# Reading a minibinder's interface with a PilZ domain protein

The starting design is a three-helix minibinder of 73 residues, set against a PilZ domain-containing protein from Bacillales. All structures and binding effects here are computed, not measured.

Target: MSHINKRSSFRLNLQIPLSALFKIIGIKNKAADTKHSKIMIKDISAGGIRIHTPLNLPMDMNLLLEFTFLLFHQEMKVLGVIKRKMTLDTTLYEYGIEFSIADPLVEQQLIRHLIQLSTRLKDTKMLANCSFCSDEDIADILSTTYEIT

Starting design: SYDPFAEKKLLELITDIYEEIEKMQDKGDPSLEQEVRDYIFILALLVDDFEDRFPGSPAVEEVKEMLKRVLRQ

Predicted starting complex, target first:
């Protein structure tokens, strides 16, 4: 039995966010392949992530998202769907993302990385083998816009 | 490499989103204004991706015109 939806005991709040690339690979159950956008991961668990981005994503289009981020030199590529959306201010949104992980080996790998991360966050400033945001990353993410002309 | 099946599928998706926007705009219901803006944002992303992936397609001008039409509303 997969533990994909057990989130509470392994949700890590990140003092410095992880950067991730995301793209939309499904819209209304049809395949898509958008460009990547960089976003901030504010907390993470085996079941999902809380992200911040200026990008205004609709809740009613069955968006399927692909997230790519680095943990301990390993690229994690995980699919997810938007479960909640909150406006933080006029230019920033928070999304709760539920992961959709079909392969239990990927789920186990993610859990192992999260346990390892939890033991290392208190002992170090920043782990170079994980994609924690630099100040420049945060500034770039927060300035992301799409111009409509 | 060019994939005409992918072009057709993306064009169909763009057209579907465009038509949904027009339906909402035709109602003239102020309570739909945010939903329309959200859909237009997705349409703009898809039009940008279409032009980026299929720049020589004769449909590029068609999809750009769809976006312009919904923005004029």
């Amino acid at each position: 039995m997969s533990h994909i939806n057990k989130r509470s005991s392994f949700r890590l709040n990140l003092q410095i966010p992880l950067s991730a690339l995301f793209k939309i690979i499904g819209i209304k159950n049809k395949a898509a392949d958008t460009k990547h956008s960089k976003i901030m991961i504010k907390d993470i668990s085996a079941g999902g992530i809380r992200i911040h981005t200026p990008l205004n994503l609709p809740m009613d289009m069955n968006l399927l998202l692909e997230f790519t981020f680095l943990l301990f030199h390993q690229e994690m590529k995980v699919l997810g769907v938007i479960k909640r959306k909150m406006t933080l201010d006029t230019t920033l949104y928070e999304y709760g993302i539920e992961f959709s992980i079909a392969d239990p080996l990927v789920e186990q790998q993610l859990i192992r990385h999260l346990i390892q991360l939890s033991t290392r966050l208190k002992d170090t400033k920043m782990l170079a083998n994980c994609s924690f945001c630099s100040d420049e990353d945060i500034a770039d993410i927060l300035s992301t816009t799409y111009e409509i002309t | 490499s060019y994939d005409p099946f992918a072009e057709k599928k993306l064009l169909e998706l763009i057209t579907d989103i465009y038509e949904e926007i027009e339906k909402m705009q035709d109602k003239g219901d102020p309570s739909l204004e945010q939903e329309v803006r959200d859909y237009i944002f997705i349409l703009a992303l898809l039009v940008d991706d279409f032009e980026d992936r299929f720049p020589g397609s004769p449909a590029v001008e068609e999809v750009k015109e769809m976006l312009k039409r919904v923005l004029r509303q």

The binder's second helix makes most of the contacts, reaching the target's N56–M61 loop, T34, K35 and Y146. The first helix faces the target's K28 and K30, and the third rests on its I148.

Each candidate is compared with the baseline, the best design so far. Mutated residues belong to the binder, and their contact partners to the target.

## The hydrophobic contacts

Problem: L13 rests on K30, and I42 on P58 and M61. What does L13W/I42M do?

Solution: The modelled interface deteriorates. No reliable binding arrangement emerges, so contacts cannot explain the loss.

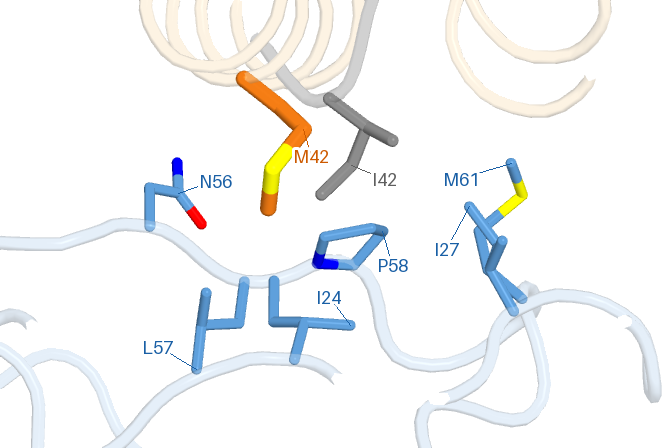
I42M near the target's I27, P58 and M61, with the old side chain gray, the new one orange and target residues blue. These views use one predicted model apiece and draw its polar contacts as dashes; the description keeps to bonds found in a majority of the models.

Problem: L46 touches I27, D52 touches K35, and K68 grazes T149. How does L46Y/D52K/K68H fare?

Solution: It is less likely to bind, by the model, and its placement is again uncertain. Tyrosine's bulk or a lysine facing K35 could be responsible.

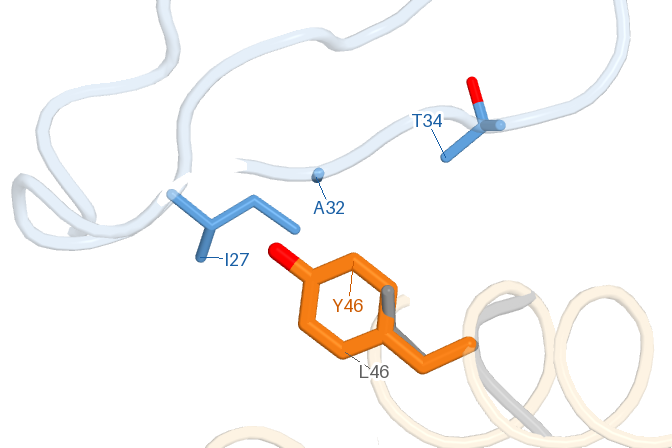
L46Y, overlaid on the earlier pose, with the target's I27, A32 and T34.

## The target's lysines and their surroundings

Problem: K9 has no stable partner, while D38 hydrogen-bonds to N56, touches P58 and forms a salt bridge with K85. What follows from K9Q/D38E?

Solution: The predicted gain is large, and this becomes the baseline. E38 keeps the bridge and lies against N56 and P58, while Q9 only brushes K30. Glutamate's extra carbon may fit this loop better.

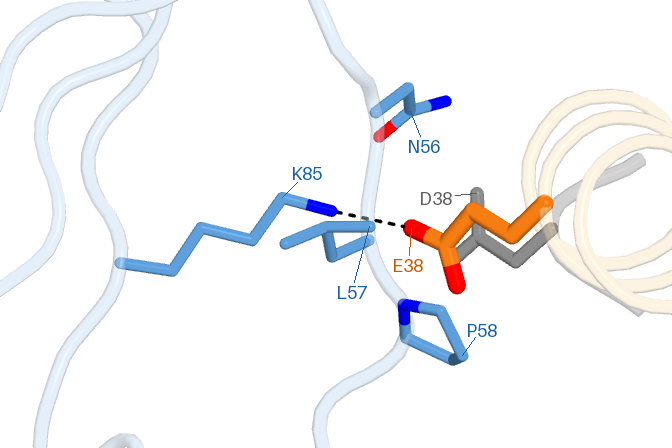
D38E with the target's N56, L57, P58 and K85.

Problem: D16 pairs with K30, and L45 now touches T34. What is the effect of D16E/L45M?

Solution: The modelled interface improves, and both mutations are kept. E16 bridges to K28 as well as K30, and M45 reaches I24, T34 and Y146. Greater reach could help at either position.

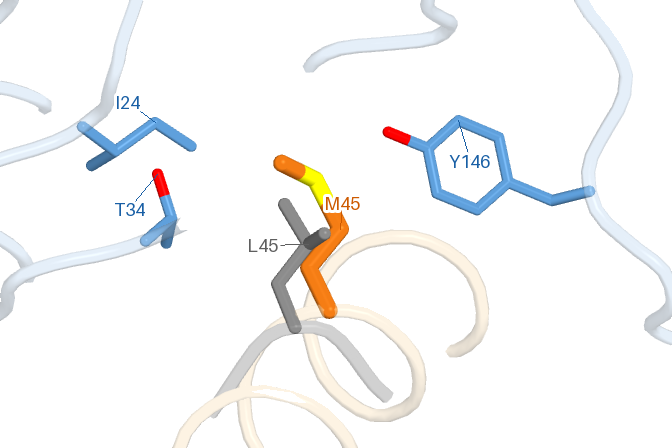
L45M with the target's I24, T34 and Y146.

Problem: E20 pairs with K28 and D48 with K35. Y39 covers P58, D60 and M61, hydrogen-bonding to D60. How does E20L/Y39K/D48N compare?

Solution: The predicted loss is large. L20 has no partner, N48 touches Y146, and the binder's E16 loses its bridge to K30. K39 pairs with D60 but leaves P58, and one new salt bridge probably cannot replace those lost.

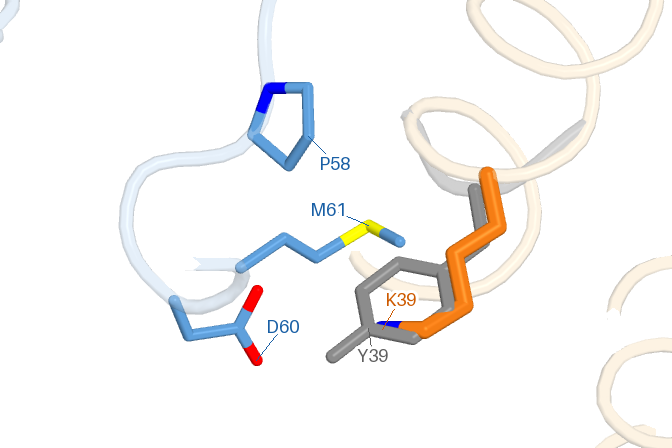
Y39K with the target's P58, D60 and M61.

Problem: E16 pairs with K28 and K30, I40 has no partner, and L46 touches I27. What does E16R/I40K/L46M do?

Solution: The predicted effect is negative. K40 stays free and M46 still meets I27, but R16 puts a positive charge beside K28. Trading attraction for repulsion is the likeliest cause.

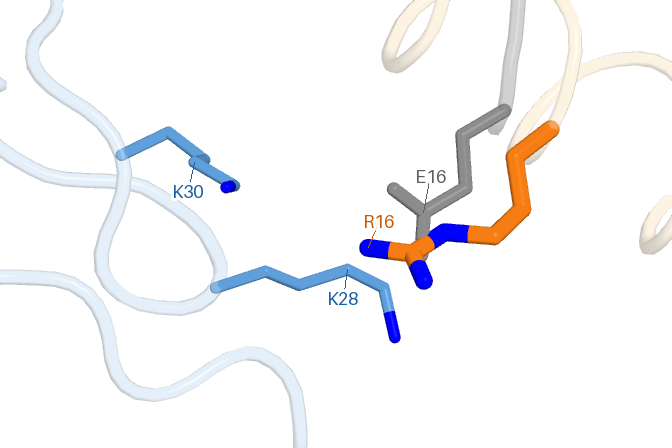
E16R with the target's K28 and K30.

Problem: E16 spans K28 and K30, while E38 touches L57 and P58 and pairs with K85. What happens with E16D/E38D?

Solution: The modelled interface deteriorates sharply. D16 reaches only K30, and D38 bonds to N56 and K85 but misses L57. The charges are unchanged, which suggests that length matters at one or both positions.

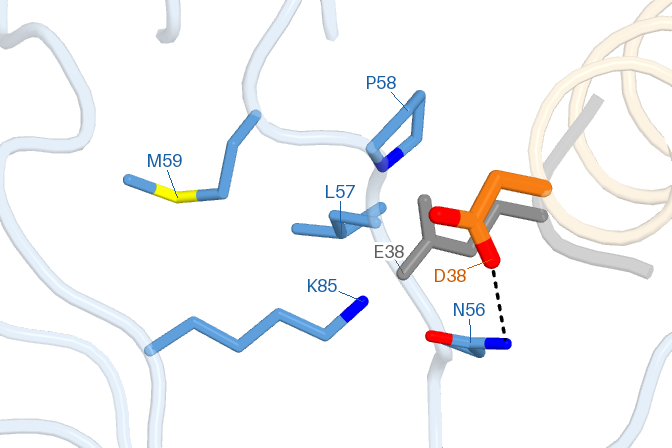
E38D with the target's N56–M59 and K85.

## Along the second helix

Problem: V36 has no partner, F41 touches L55, N56 and Y146, I42 touches P58 and M61, and D49 grazes D33 and T34. How does V36I/F41V/I42V/D49H fare?

Solution: It is more likely to bind, by the model, and becomes the baseline. I36 stays free, V41 touches only N56, and V42 keeps both partners. H49 lies against D33 and T34, hydrogen-bonding to D33. Swapping an acid for a donor there may help, though no mutation is isolated.

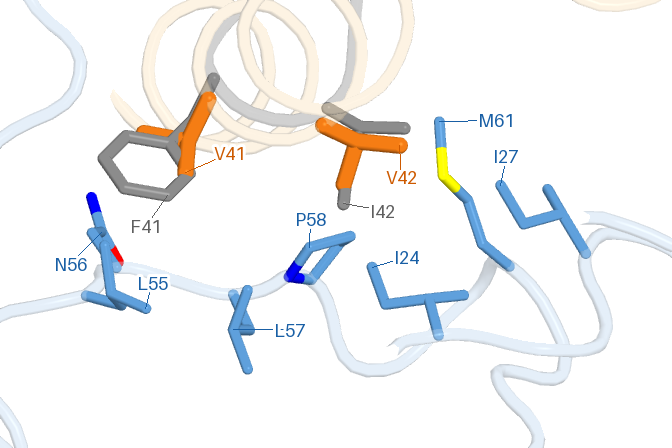
I42V and F41V with the target's I24, I27, L55–P58 and M61.

Problem: L13 touches I27 and A32, E38 meets N56–P58 and K85, Y39 covers P58, D60 and M61, and L46 touches I27. What does L13F/E38L/Y39I/L46G do?

Solution: The predicted effect is strongly negative. F13 adds T34, but L38 loses L57 and K85, I39 keeps only M61, and G46 leaves I27. Thinner coverage of the loop and glycine's poor helix propensity may both contribute.

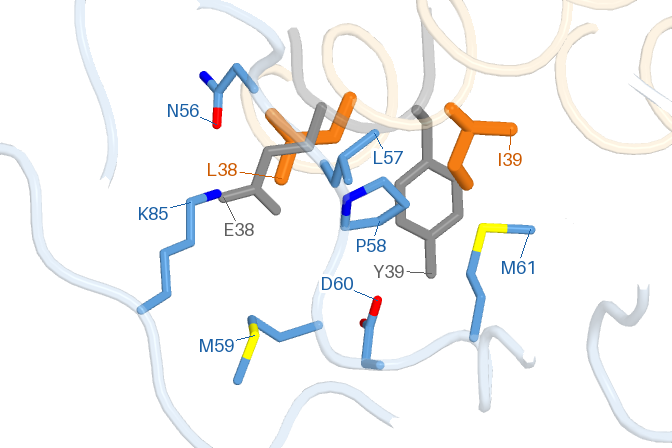
E38L and Y39I with the target's N56–M61 and K85.

Problem: E38 meets N56–P58 and K85, V42 touches P58 and M61, and M45 contacts F22, I24, T34 and Y146. What follows from E38V/V42Y/M45W?

Solution: It is far less likely to bind, by the model. The binder moves to another surface, with V38 on T119, Y42 on L114, I115 and S118, and W45 near S8 and S9. The original site may lack room for the two rings.

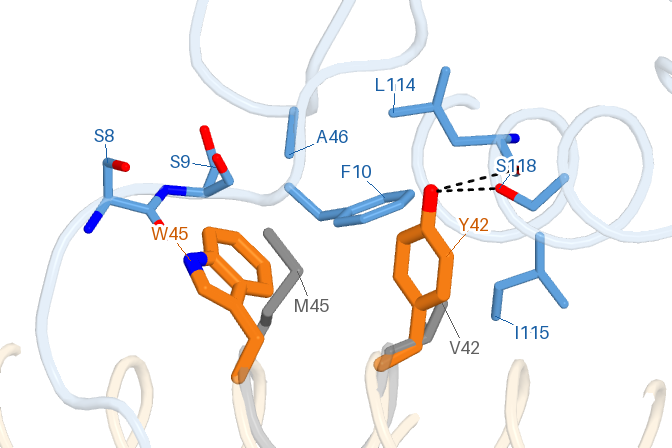
M45W and V42Y, with the old binder overlaid on the new pose, near the target's S8, S9, L114, I115 and S118.

Problem: E7 and R72 have no partners, M45 sits among F22, I24, T34 and Y146, and L71 touches I148. How does E7D/M45Q/L71R/R72A compare?

Solution: The modelled interface deteriorates. D7 and A72 stay free, and R71 still meets I148. Q45 touches only T34 and L55, so a polar amide seems a poor match for this largely hydrophobic patch.

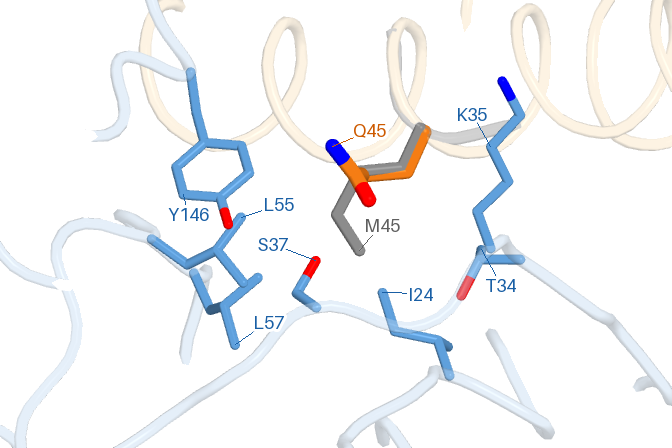
M45Q with the target's I24, T34, L55 and Y146.

Problem: E35 lies near the like-charged D60, and M45 occupies the patch around I24. What does E35S/M45Q do?

Solution: The result is a predicted loss. S35 removes the charge conflict, but Q45 keeps only T34. Two losses sharing M45Q point to methionine's value without proving it.

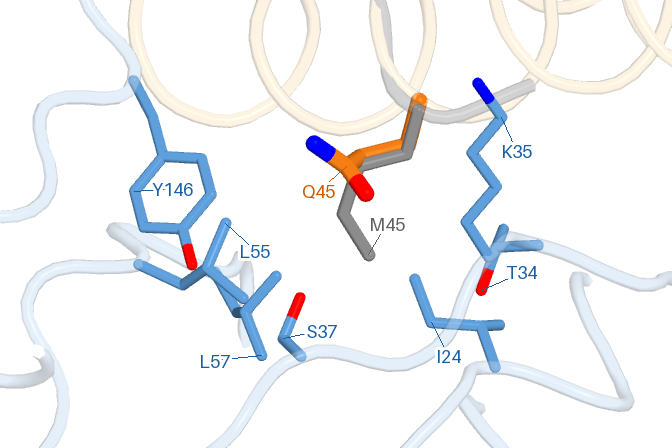
M45Q with the target's I24, T34, K35 and Y146.

## The periphery and the loop contacts

Problem: Q9, I40 and P55 make no lasting target contact. What is the effect of Q9K/I40R/P55A?

Solution: The predicted effect is positive, and all three are carried forward. None of the new residues has a stable partner either, so contacts do not explain the gain.

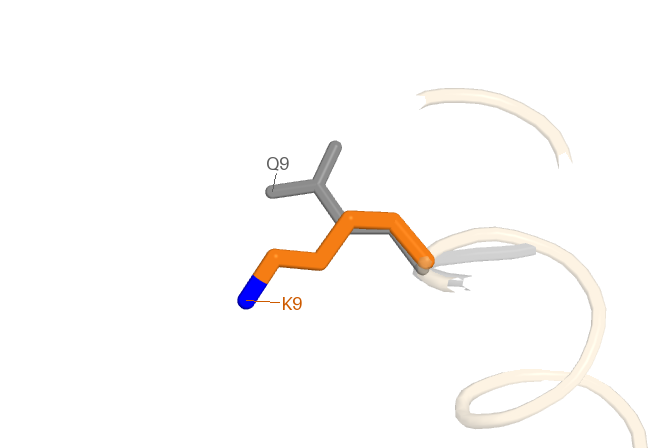
Q9K, with no target residue close enough to draw.

Problem: F5 and A6 also lack partners. How does F5G/A6E fare?

Solution: The prediction is essentially unchanged, and the baseline stays. G5 is free, and E6 comes near the like-charged D33 at no evident net cost.

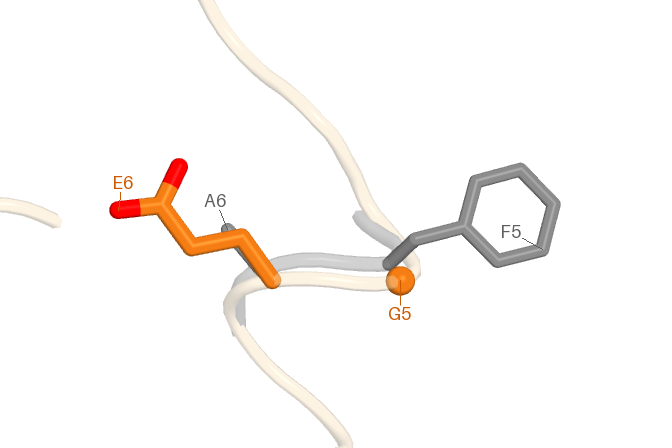
A6E and F5G, with no target residue close enough to draw.

Problem: E35 and E38 lie near D60, and E38 also meets N56–P58 and K85. R53 grazes D33, and L71 touches I148. What does E35P/E38Q/R53Q/L71E do?

Solution: The modelled interface holds about level, so the baseline stays. P35 and Q53 are free, and E71 still meets I148. Q38 keeps N56–P58 without the K85 bridge. Its shape may matter more than charge, or reduced repulsion from D60 and a new bridge from the binder's R37 to E147 may compensate.

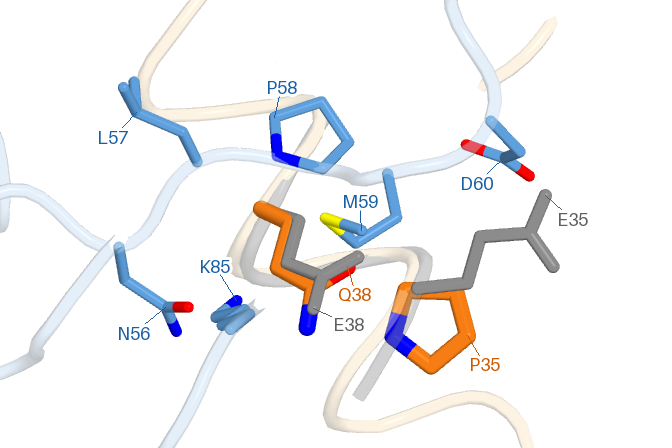
E38Q and E35P with the target's N56–D60 and K85.

Problem: V41 touches N56, and H49 rests on D33 and T34, hydrogen-bonding to D33. What follows from V41I/H49E?

Solution: It is less likely to bind, by the model. I41 still touches N56. E49 bonds to the backbone of K35 but sets an acid against D33, the probable cost.

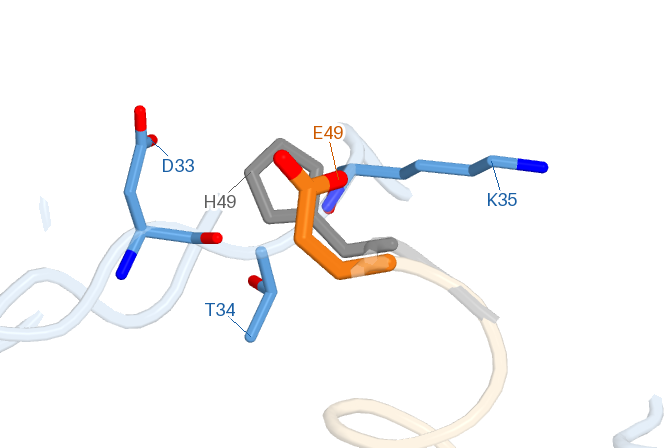
H49E with the target's D33, T34 and K35.

## What the target wants

The best design is the Q9K/I40R/P55A candidate. It has a confidently modelled interface and is predicted to be far more likely to bind than the start.

Final design: SYDPFAEKKLLELITEIYEEIEKMQDKGDPSLEQEIREYRVVLAMLVDHFEDRFAGSPAVEEVKEMLKRVLRQ

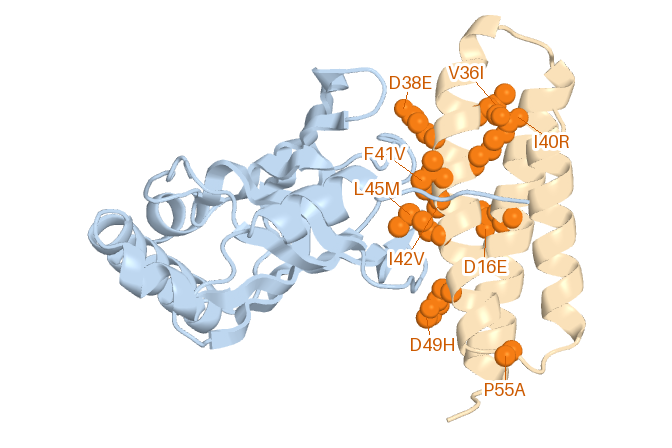
The final complex, with the target pale blue, the binder pale orange and side chains that differ from the start as orange spheres.

Because mutations came in groups, each preference is an inference. The predictions favor acids at binder positions 16, 20 and 48, facing the target's K30, K28 and K35, with glutamate preferred at 16. Against the target's N56–M61 loop, they favor glutamate or perhaps glutamine at 38, tyrosine at 39 and compact valines at 41 and 42. Methionine at 45 suits the patch formed by the target's F22, I24, T34 and Y146, and histidine at 49 suits its D33. The binder's L13, I17 and L46 cover the target's I27.

The predictions disfavor a positive charge at binder position 16, an acid at 49, aspartate or a hydrophobic residue at 38, glutamine at 45, and large rings at 42 and 45 together.